# Substitutions in a minibinder against a putative sugar diacid recognition protein

The target was a putative sugar diacid recognition domain-containing protein from a marine sediment metagenome.

Target sequence: MKITHKLAQNIVNKTMNILGKNINIMDENGVIIASGDKSRLNQFHEGAAQVIKEGKKLEIYSKDINHLVGAKPGINLPIEHNNKIIGVVGITGEPNEVSPFGEVIKMTVEMMLQQEFLLKEIQLEKQARENFIHDLISGRIGNDSDLFLTRGQIVGNFHRLPPLFNKIRIEYRVSRQERERKGK

Starting binder: MTRKEVKKIFEDKIAKHMEKMTPEQAELALEIFVKLLSDYDSEFAKQLIEIFKEYIEEFKKRKK

The predicted pose of the binder on its target:
């Protein structure tokens, strides 16, 4: 699963307008995929790479800036999904000042991504169901179309879909709901 | 999801980070949260926003 540029940039734009601090989102490779500064897009972010490697947030204070080339004071927090780091959110500013906002932003972004991924999984399941039905119809329209039409009651049962396909979809939805409850 | 279940998620994932905020910071955090979730037509998102608003009102009373 990957954070898209479109989603990441929407988050940056909305958050930065309210907070008044520069915000970056990096992918799982430490590459900036969204920023308040468009010139930063596609650049490697050393702080994000450290967060990904170490699995914990990184705080860079003004007093520590001389130890890091090109670094600005700020915080970088891992964006997690299913116990994996899938990206990093960075907020420019003195860590004491921005840290509480960083944690809320991190949690909000993670909730947004969870909902986006769930919607995508539902859409992919729906598409797979539609493709399966299409393949059944196309296979039955071929050389055996008369057999299928002779069993016109099979067409009448089409809206009751094969039990296996329905079971897969039902199990998938139940499994998603259980993870949401346990993931509170 | 029930409102009780959504409130549990808010308490587990968001509320603990709010304890170190000033009331002004908490209002900004709510504004960011609402702005980010406002495009989602989801009962979960709507309930979570309402719970966050209620939390902020109680939070401000405690800080006075």
């Amino acid at each position: 699963m990957k954070i898209t540029h479109k989603l990441a940039q929407n988050i940056v734009n909305k958050t930065m307008n309210i907070l008044g601090k520069n915000i970056n989102i990096m992918d799982e490779n430490g590459v900036i995929i969204a920023s308040g500064d468009k010139s930063r897009l596609n650049q490697f972010h050393e702080g994000a790479a450290q967060v990904i490697k170490e699995g914990k947030k990184l705080e860079i204070y003004s007093k520590d800036i001389n130890h890091l080339v090109g670094a600005k004071p700020g915080i970088n927090l891992p964006i997690e999904h299913n116990n994996k780091i899938i990206g990093v959110v960075g907020i420019t500013g003195e860590p004491n000042e921005v840290s509480p906002f960083g944690e809320v932003i991190k949690m909000t972004v993670e909730m947004m991504l969870q909902q986006e991924f769930l919607l995508k999984e539902i859409q992919l399941e729906k598409q797979a169901r539609e493709n399966f039905i299409h393949d059944l119809i196309s296979g039955r329209i071929g050389n055996d179309s008369d057999l299928f039409l002779t069993r016109g009651q099979i067409v009448g049962n089409f809206h009751r879909l094969p039990p296996l396909f329905n079971k897969i979809r039902i199990e998938y939805r139940v499994s998603r709901q259980e993870r949401e409850r346990k993931g509170k | 999801m029930t409102r009780k279940e959504v409130k549990k998620i808010f308490e587990d994932k968001i509320a603990k980070h709010m304890e170190k905020m000033t009331p002004e910071q908490a209002e900004l955090a709510l504004e960011i949260f609402v702005k980010l979730l406002s495009d989602y037509d989801s009962e979960f998102a709507k309930q979570l926003i309402e719970i966050f608003k209620e939390y902020i009102e109680e939070f401000k009373k405690r800080k006075k």

All structures and changes in binding described here were predicted, not measured.

## 1. L28V

Binder Leu28, in helix 2, had no assignable contacts because the starting design could not be placed reliably on the target. The calculation was indifferent to L28V, and the starting design remained the current lead. Val28 lay against target Phe101, apparently too little to make a difference.

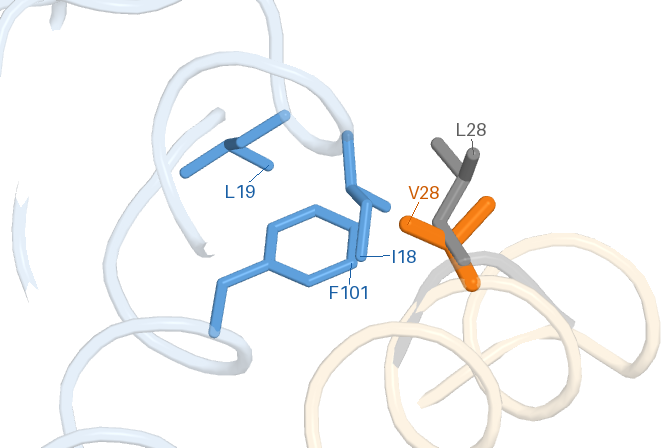
L28V with target Ile18, Leu19 and Phe101, showing the old side chain in gray, the new in orange and target residues in blue. Dashes in these pictures mark polar contacts in a single prediction; the description keeps to bonds found in a majority of the models.

## 2. D39W

Binder Asp39, also in helix 2, likewise had no defined partners. D39W was disfavored and dropped. The binder's placement remained uncertain, so contacts offered no explanation.

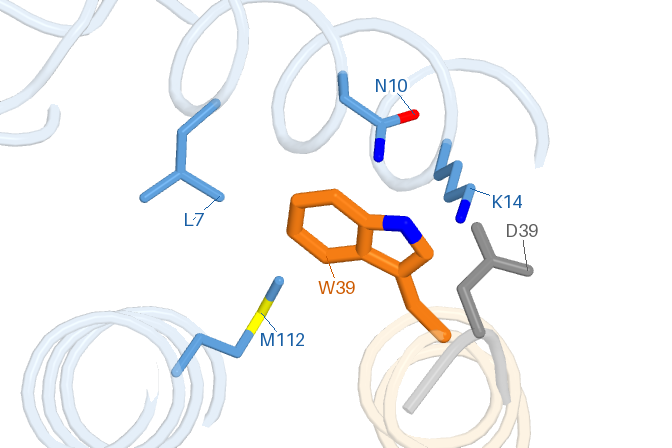
D39W with target Leu7, Asn10, Lys14 and Met112.

## 3. L28K

L28K returned to binder Leu28, still without defined contacts. The calculation favored this variant, which became the current lead. Lys28 rested against target Leu19 and Phe101. Longer than leucine or valine, lysine may have covered these hydrophobic residues with its methylene groups while keeping its charge in water.

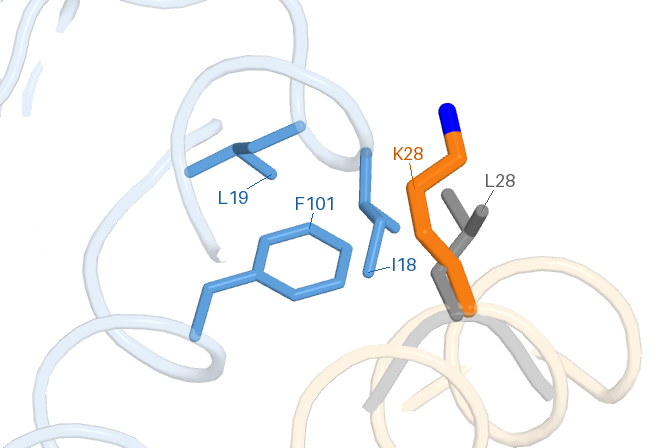
L28K with target Ile18, Leu19 and Phe101.

## 4. K35A

Before K35A, binder Lys35 in helix 2 touched target Lys14 and Ile18. The substitution was strongly favored and carried forward. The Ala35 backbone hydrogen-bonded to target Lys14. Binder Ile32 and Tyr40 reached target Ile105 and Glu116, respectively, although binder Lys28 left target Leu19. Removing a long, positive side chain beside a target lysine probably eased both crowding and repulsion.

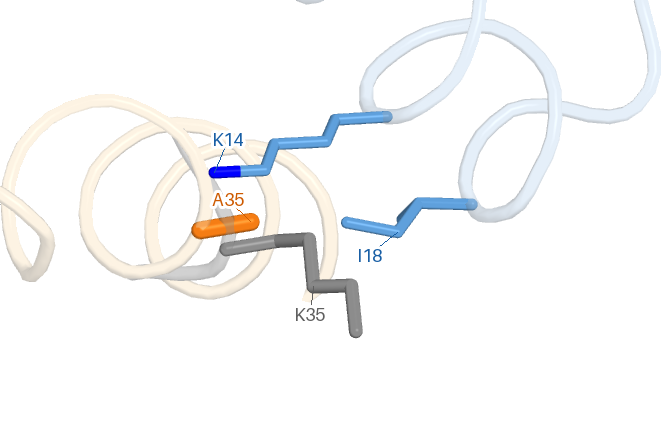
K35A with target Lys14 and Ile18.

## 5. A29S

A29S added a hydroxyl to binder Ala29, a helix 2 residue that grazed target Phe101 and Val104. It was neither favored nor disfavored, so alanine stayed. Ser29 settled against target Val104 while binder Met21 lost target Phe101, changes that may have offset each other.

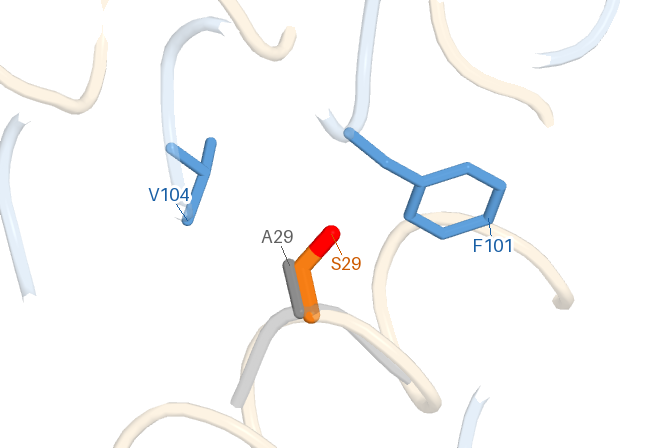
A29S with target Phe101 and Val104.

## 6. L37M

Binder Leu37, in helix 2, contacted target Met112. Favored by the calculation, L37M became the current lead. Met37 spanned target Thr108, Met111 and Met112, and binder Asp39 gained a hydrogen bond to target Asn10. A flexible, unbranched side chain plausibly fitted this methionine-rich surface more closely.

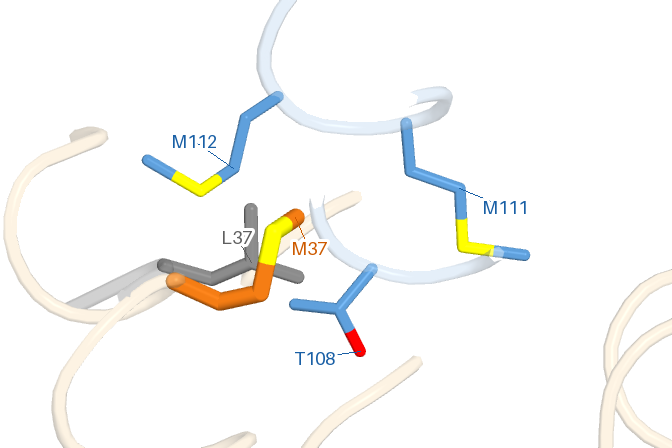
L37M with target Thr108, Met111 and Met112.

## 7. A29S

A29S was repeated on the updated binder, whose Ala29 still brushed target Phe101 and Val104. The result was essentially unchanged, and the current lead stood. Serine made the same marginal contacts, suggesting that its hydroxyl was tolerated but added nothing.

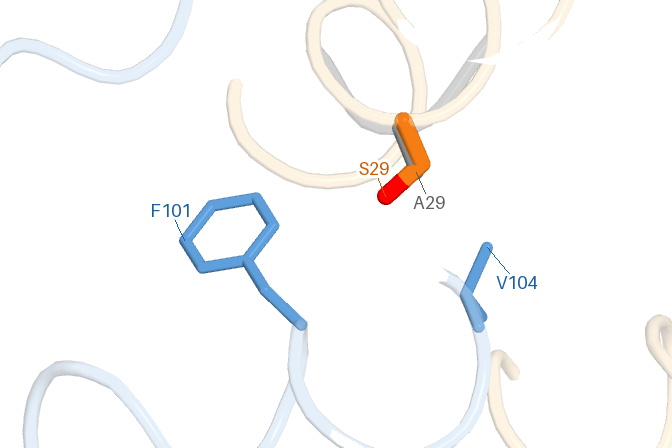
A29S beside target Phe101 and Val104.

## 8. I14L/Y40M/K46R

Binder Ile14 in helix 1 touched target Met111, while binder Lys46 in helix 3 had no lasting partner. Binder Tyr40, in a loop, lay against target Met112, Gln115, Glu116 and Leu119 and hydrogen-bonded to Glu116. The calculation disfavored I14L/Y40M/K46R, and none of the substitutions was kept.

Leu14 added target Met107 and Arg46 remained unengaged. Met40 retained only target Met112 and Gln115, and binder Met37 lost target Met112. Losing tyrosine's ring and hydroxyl may have mattered, but that effect was not isolated.

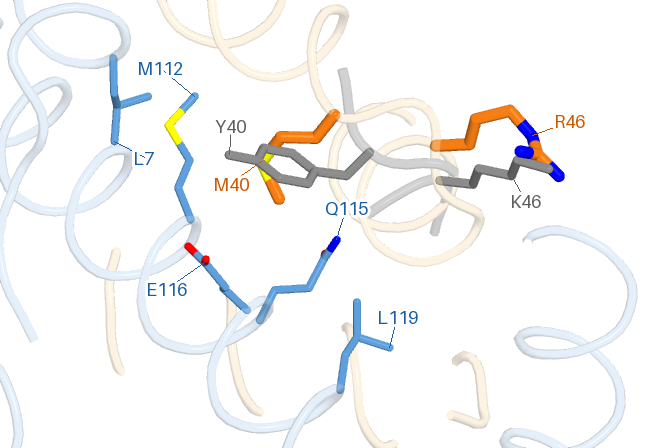
Y40M and K46R with target Leu7, Met112, Gln115, Glu116 and Leu119.

## 9. I14F

I14F enlarged binder Ile14, which contacted target Met111. It was disfavored, leaving isoleucine in place. Phe14 reached target Val104, Met107 and Met111, and binder His17 replaced binder Lys13 against target Met107. Despite its wider reach, the rigid ring may have shifted helix 1 unfavorably.

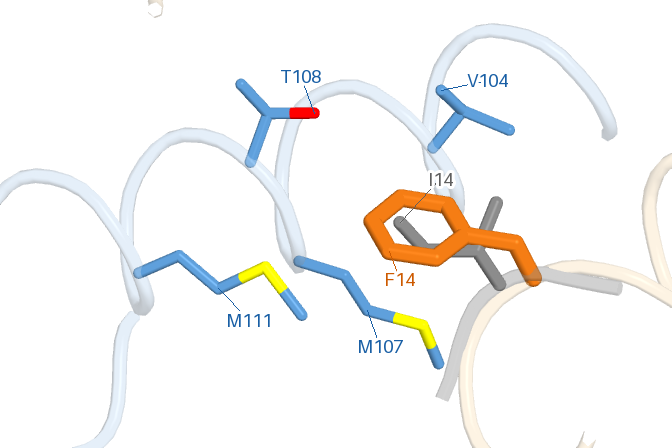
I14F with target Val104, Met107, Thr108 and Met111.

## 10. K4E/H17L/I56V

Binder His17 in helix 1 touched target Glu103; binder Lys4 (helix 1) and Ile56 (helix 3) made no consistent target contact. K4E/H17L/I56V was favored, and all three substitutions entered the current lead.

Leu17 contacted target Glu103 and Val104, whereas Glu4 and Val56 stayed unengaged. Binder Phe10 gained target Met107 and Met111, and binder Ile14 moved from Met111 to Met107. Binder Lys13 and Ile32 lost target Met111 and Thr15, respectively. Hydrophobic packing by Leu17 was a plausible contributor, though inseparable from the other substitutions.

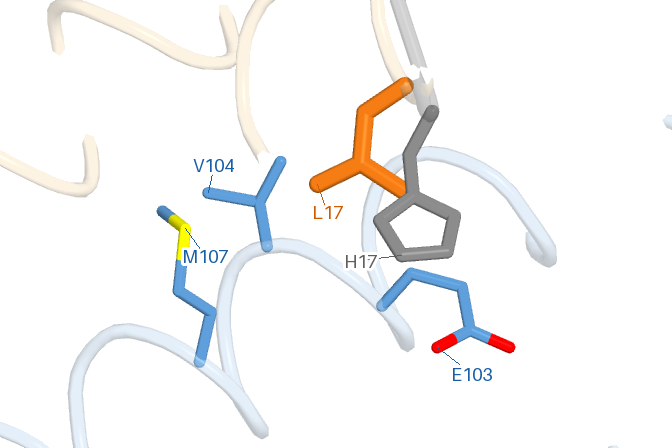
H17L with target Glu103, Val104 and Met107.

## 11. F10I/E31D/L48N

Binder Phe10 (helix 1) touched target Met107 and Met111, binder Glu31 (helix 2) touched target Ile18, and binder Leu48 (helix 3) touched target Met111. The calculation disfavored F10I/E31D/L48N, which was set aside.

Ile10 kept only target Met111, while Asp31 and Asn48 retained their partners. Binder Ile32 and Phe33 gained target Val104 and Met111, respectively, but binder Leu36 lost target Met112 and binder Ser42 lost its hydrogen bond to target Gln115. Poorer hydrophobic coverage of the methionines was a possible cause, with no single substitution established as responsible.

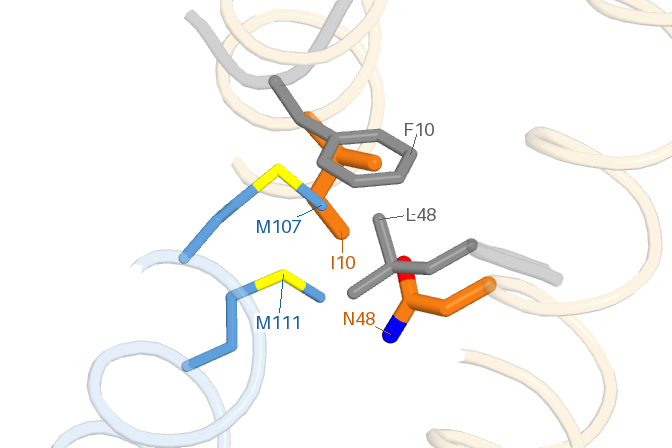
F10I and L48N with target Met107 and Met111.

## 12. A29I

Binder Ala29 now sat against target Val104. A29I was strongly disfavored and discarded. Ile29 touched target Phe101 and Val104, and binder Ile32 regained target Thr15. However, binder Phe10 lost target Met107 and Met111, and binder Ile14 lost Met107. A site that tolerated serine was probably too tight for isoleucine, which may have wedged helix 1 away.

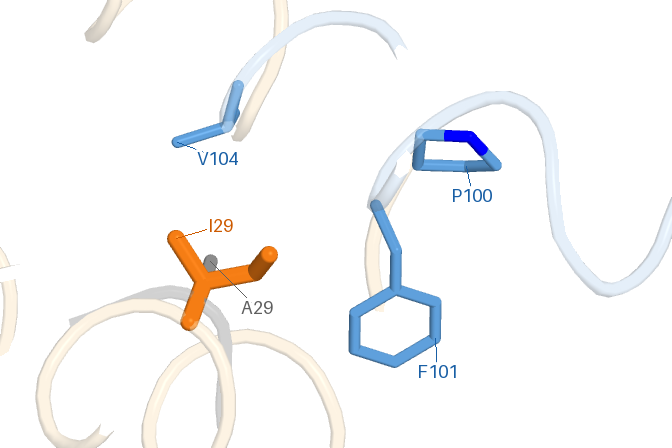
A29I with target Pro100, Phe101 and Val104.

## 13. D12A/A29S/Q47D

Binder Ala29 contacted target Val104, while binder Asp12 (helix 1) and Gln47 (helix 3) lacked stable target partners. D12A/A29S/Q47D was disfavored, so the current lead remained. Contacts at these positions were unchanged, but binder Ser42 lost its hydrogen bond to target Gln115. Serine's earlier neutrality cast suspicion on the other substitutions, although the binder had since changed.

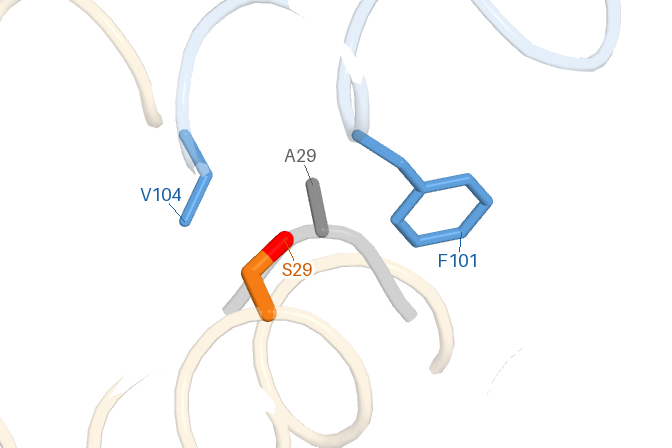
A29S near target Phe101 and Val104.

## 14. E31H

E31H replaced binder Glu31, which lay against target Ile18. The calculation disfavored it, and glutamate was retained. His31 kept that contact. Binder Lys13, Phe33 and Met37 gained target Met111, while binder Phe10 lost target Met107 and Met111. This distant rearrangement may have been costly; the local contacts gave no explanation.

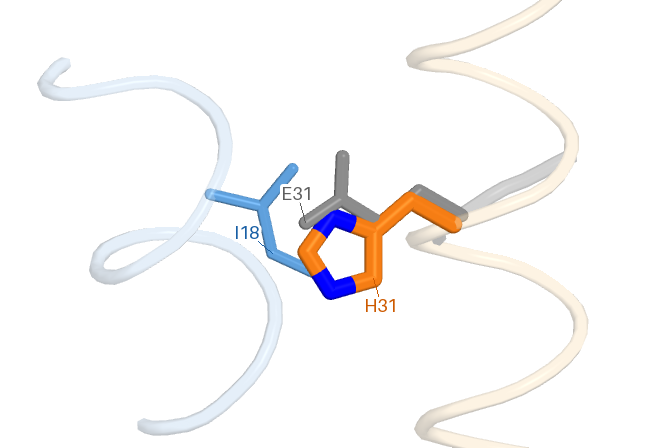
E31H with target Ile18.

## 15. M21I

Binder Met21, in the loop after helix 1, rested on target Pro100. M21I was disfavored and not adopted. Ile21 still touched the proline, and binder Ile32 gained target Val104. Binder Leu17 shifted from target Glu103 to Pro100, and binder Phe33 lost target Met107. Branching near the backbone perhaps altered how the neighboring helices sat.

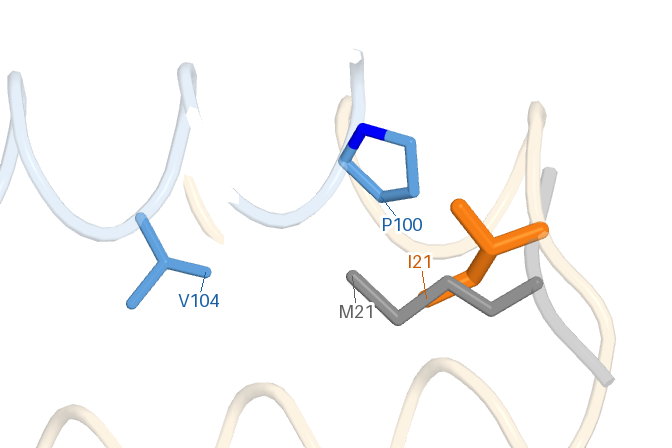
M21I with target Pro100 and Val104.

## 16. K20W

Binder Lys20, in helix 1, only skimmed target Pro100. With K20W disfavored by the calculation, lysine stayed. Trp20 found no lasting target partner, so the substitution probably traded a well-solvated charge for an exposed ring.

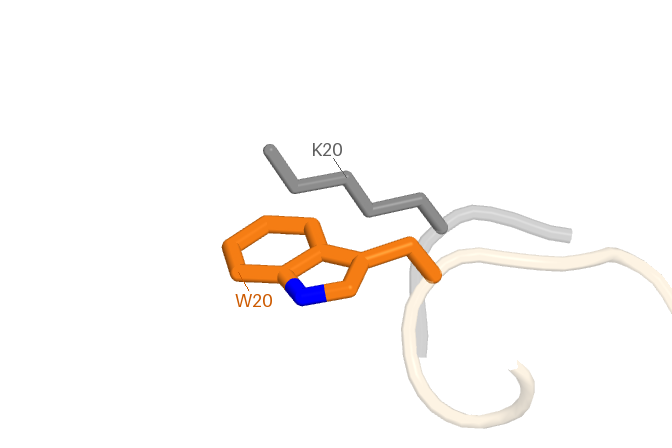
K20W, with no target residue close enough to be drawn.

## 17. A29L/A35L/L48M

Binder Ala29 and Leu48 touched target Val104 and Met111, respectively, and the backbone of binder Ala35 hydrogen-bonded to target Lys14. The calculation strongly disfavored A29L/A35L/L48M, and it was rejected.

Leu29 contacted target Phe101 and Val104, Leu35 touched target Lys14 and Ile18 without the hydrogen bond, and Met48 moved to target Met107. Binder Phe44 gained target Met111, but binder Phe10 lost target Met107 and Met111, and binder Lys28 lost target Leu19. Crowding at the former alanines would fit earlier variants, though individual effects were unresolved.

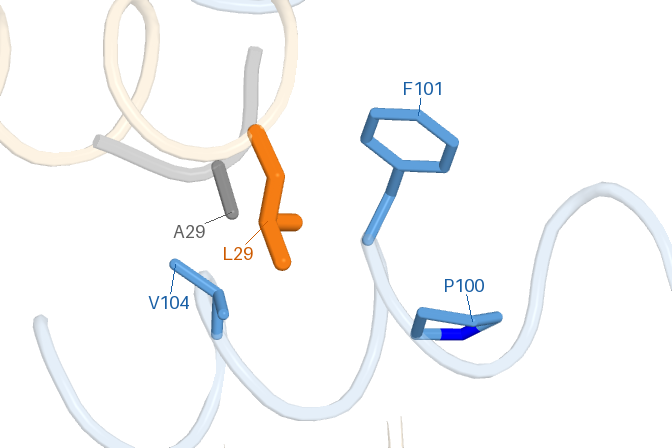
A29L with target Pro100, Phe101 and Val104.

## The resulting design

The best design was variant 10, carrying K4E/H17L/L28K/K35A/L37M/I56V. It was strongly favored over the start, and its interface was predicted with confidence.

Final binder: MTREEVKKIFEDKIAKLMEKMTPEQAEKALEIFVALMSDYDSEFAKQLIEIFKEYVEEFKKRKK

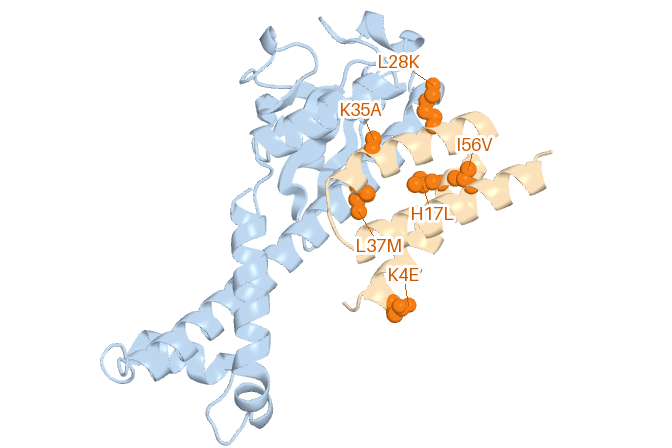
The final complex, with the target in pale blue, the binder in pale orange and side chains differing from the start as orange spheres.

## What the predictions favored

Binder helix 2 carried much of the modelled interface. The predictions favored a long lysine at 28 against target Ile18, Leu19 and Phe101, a small residue at 29 facing target Val104, alanine at 35 beside target Lys14, and flexible methionine at 37 by target Thr108. Binder Ile32, Phe33 and Leu36 supplied hydrophobic packing but were never varied. Binder Asp39 hydrogen-bonded to target Asn10 and formed a salt bridge with target Lys14.

Around this helix, the preferred binder covered target Val104, Met107 and Met111 with its hydrophobic Phe10, Ile14, Leu17 and Leu48, and met target Gln115 with its Tyr40 and Ser42. Support for binder positions 10, 17, 40 and 48 came only from combined substitutions.

The predictions argued most strongly against bulk at binder positions 29 and 35. They also disfavored phenylalanine at 14, tryptophan at 20 or 39, isoleucine at 21 and histidine at 31. A larger side chain that touched more of the target did not reliably improve predicted binding.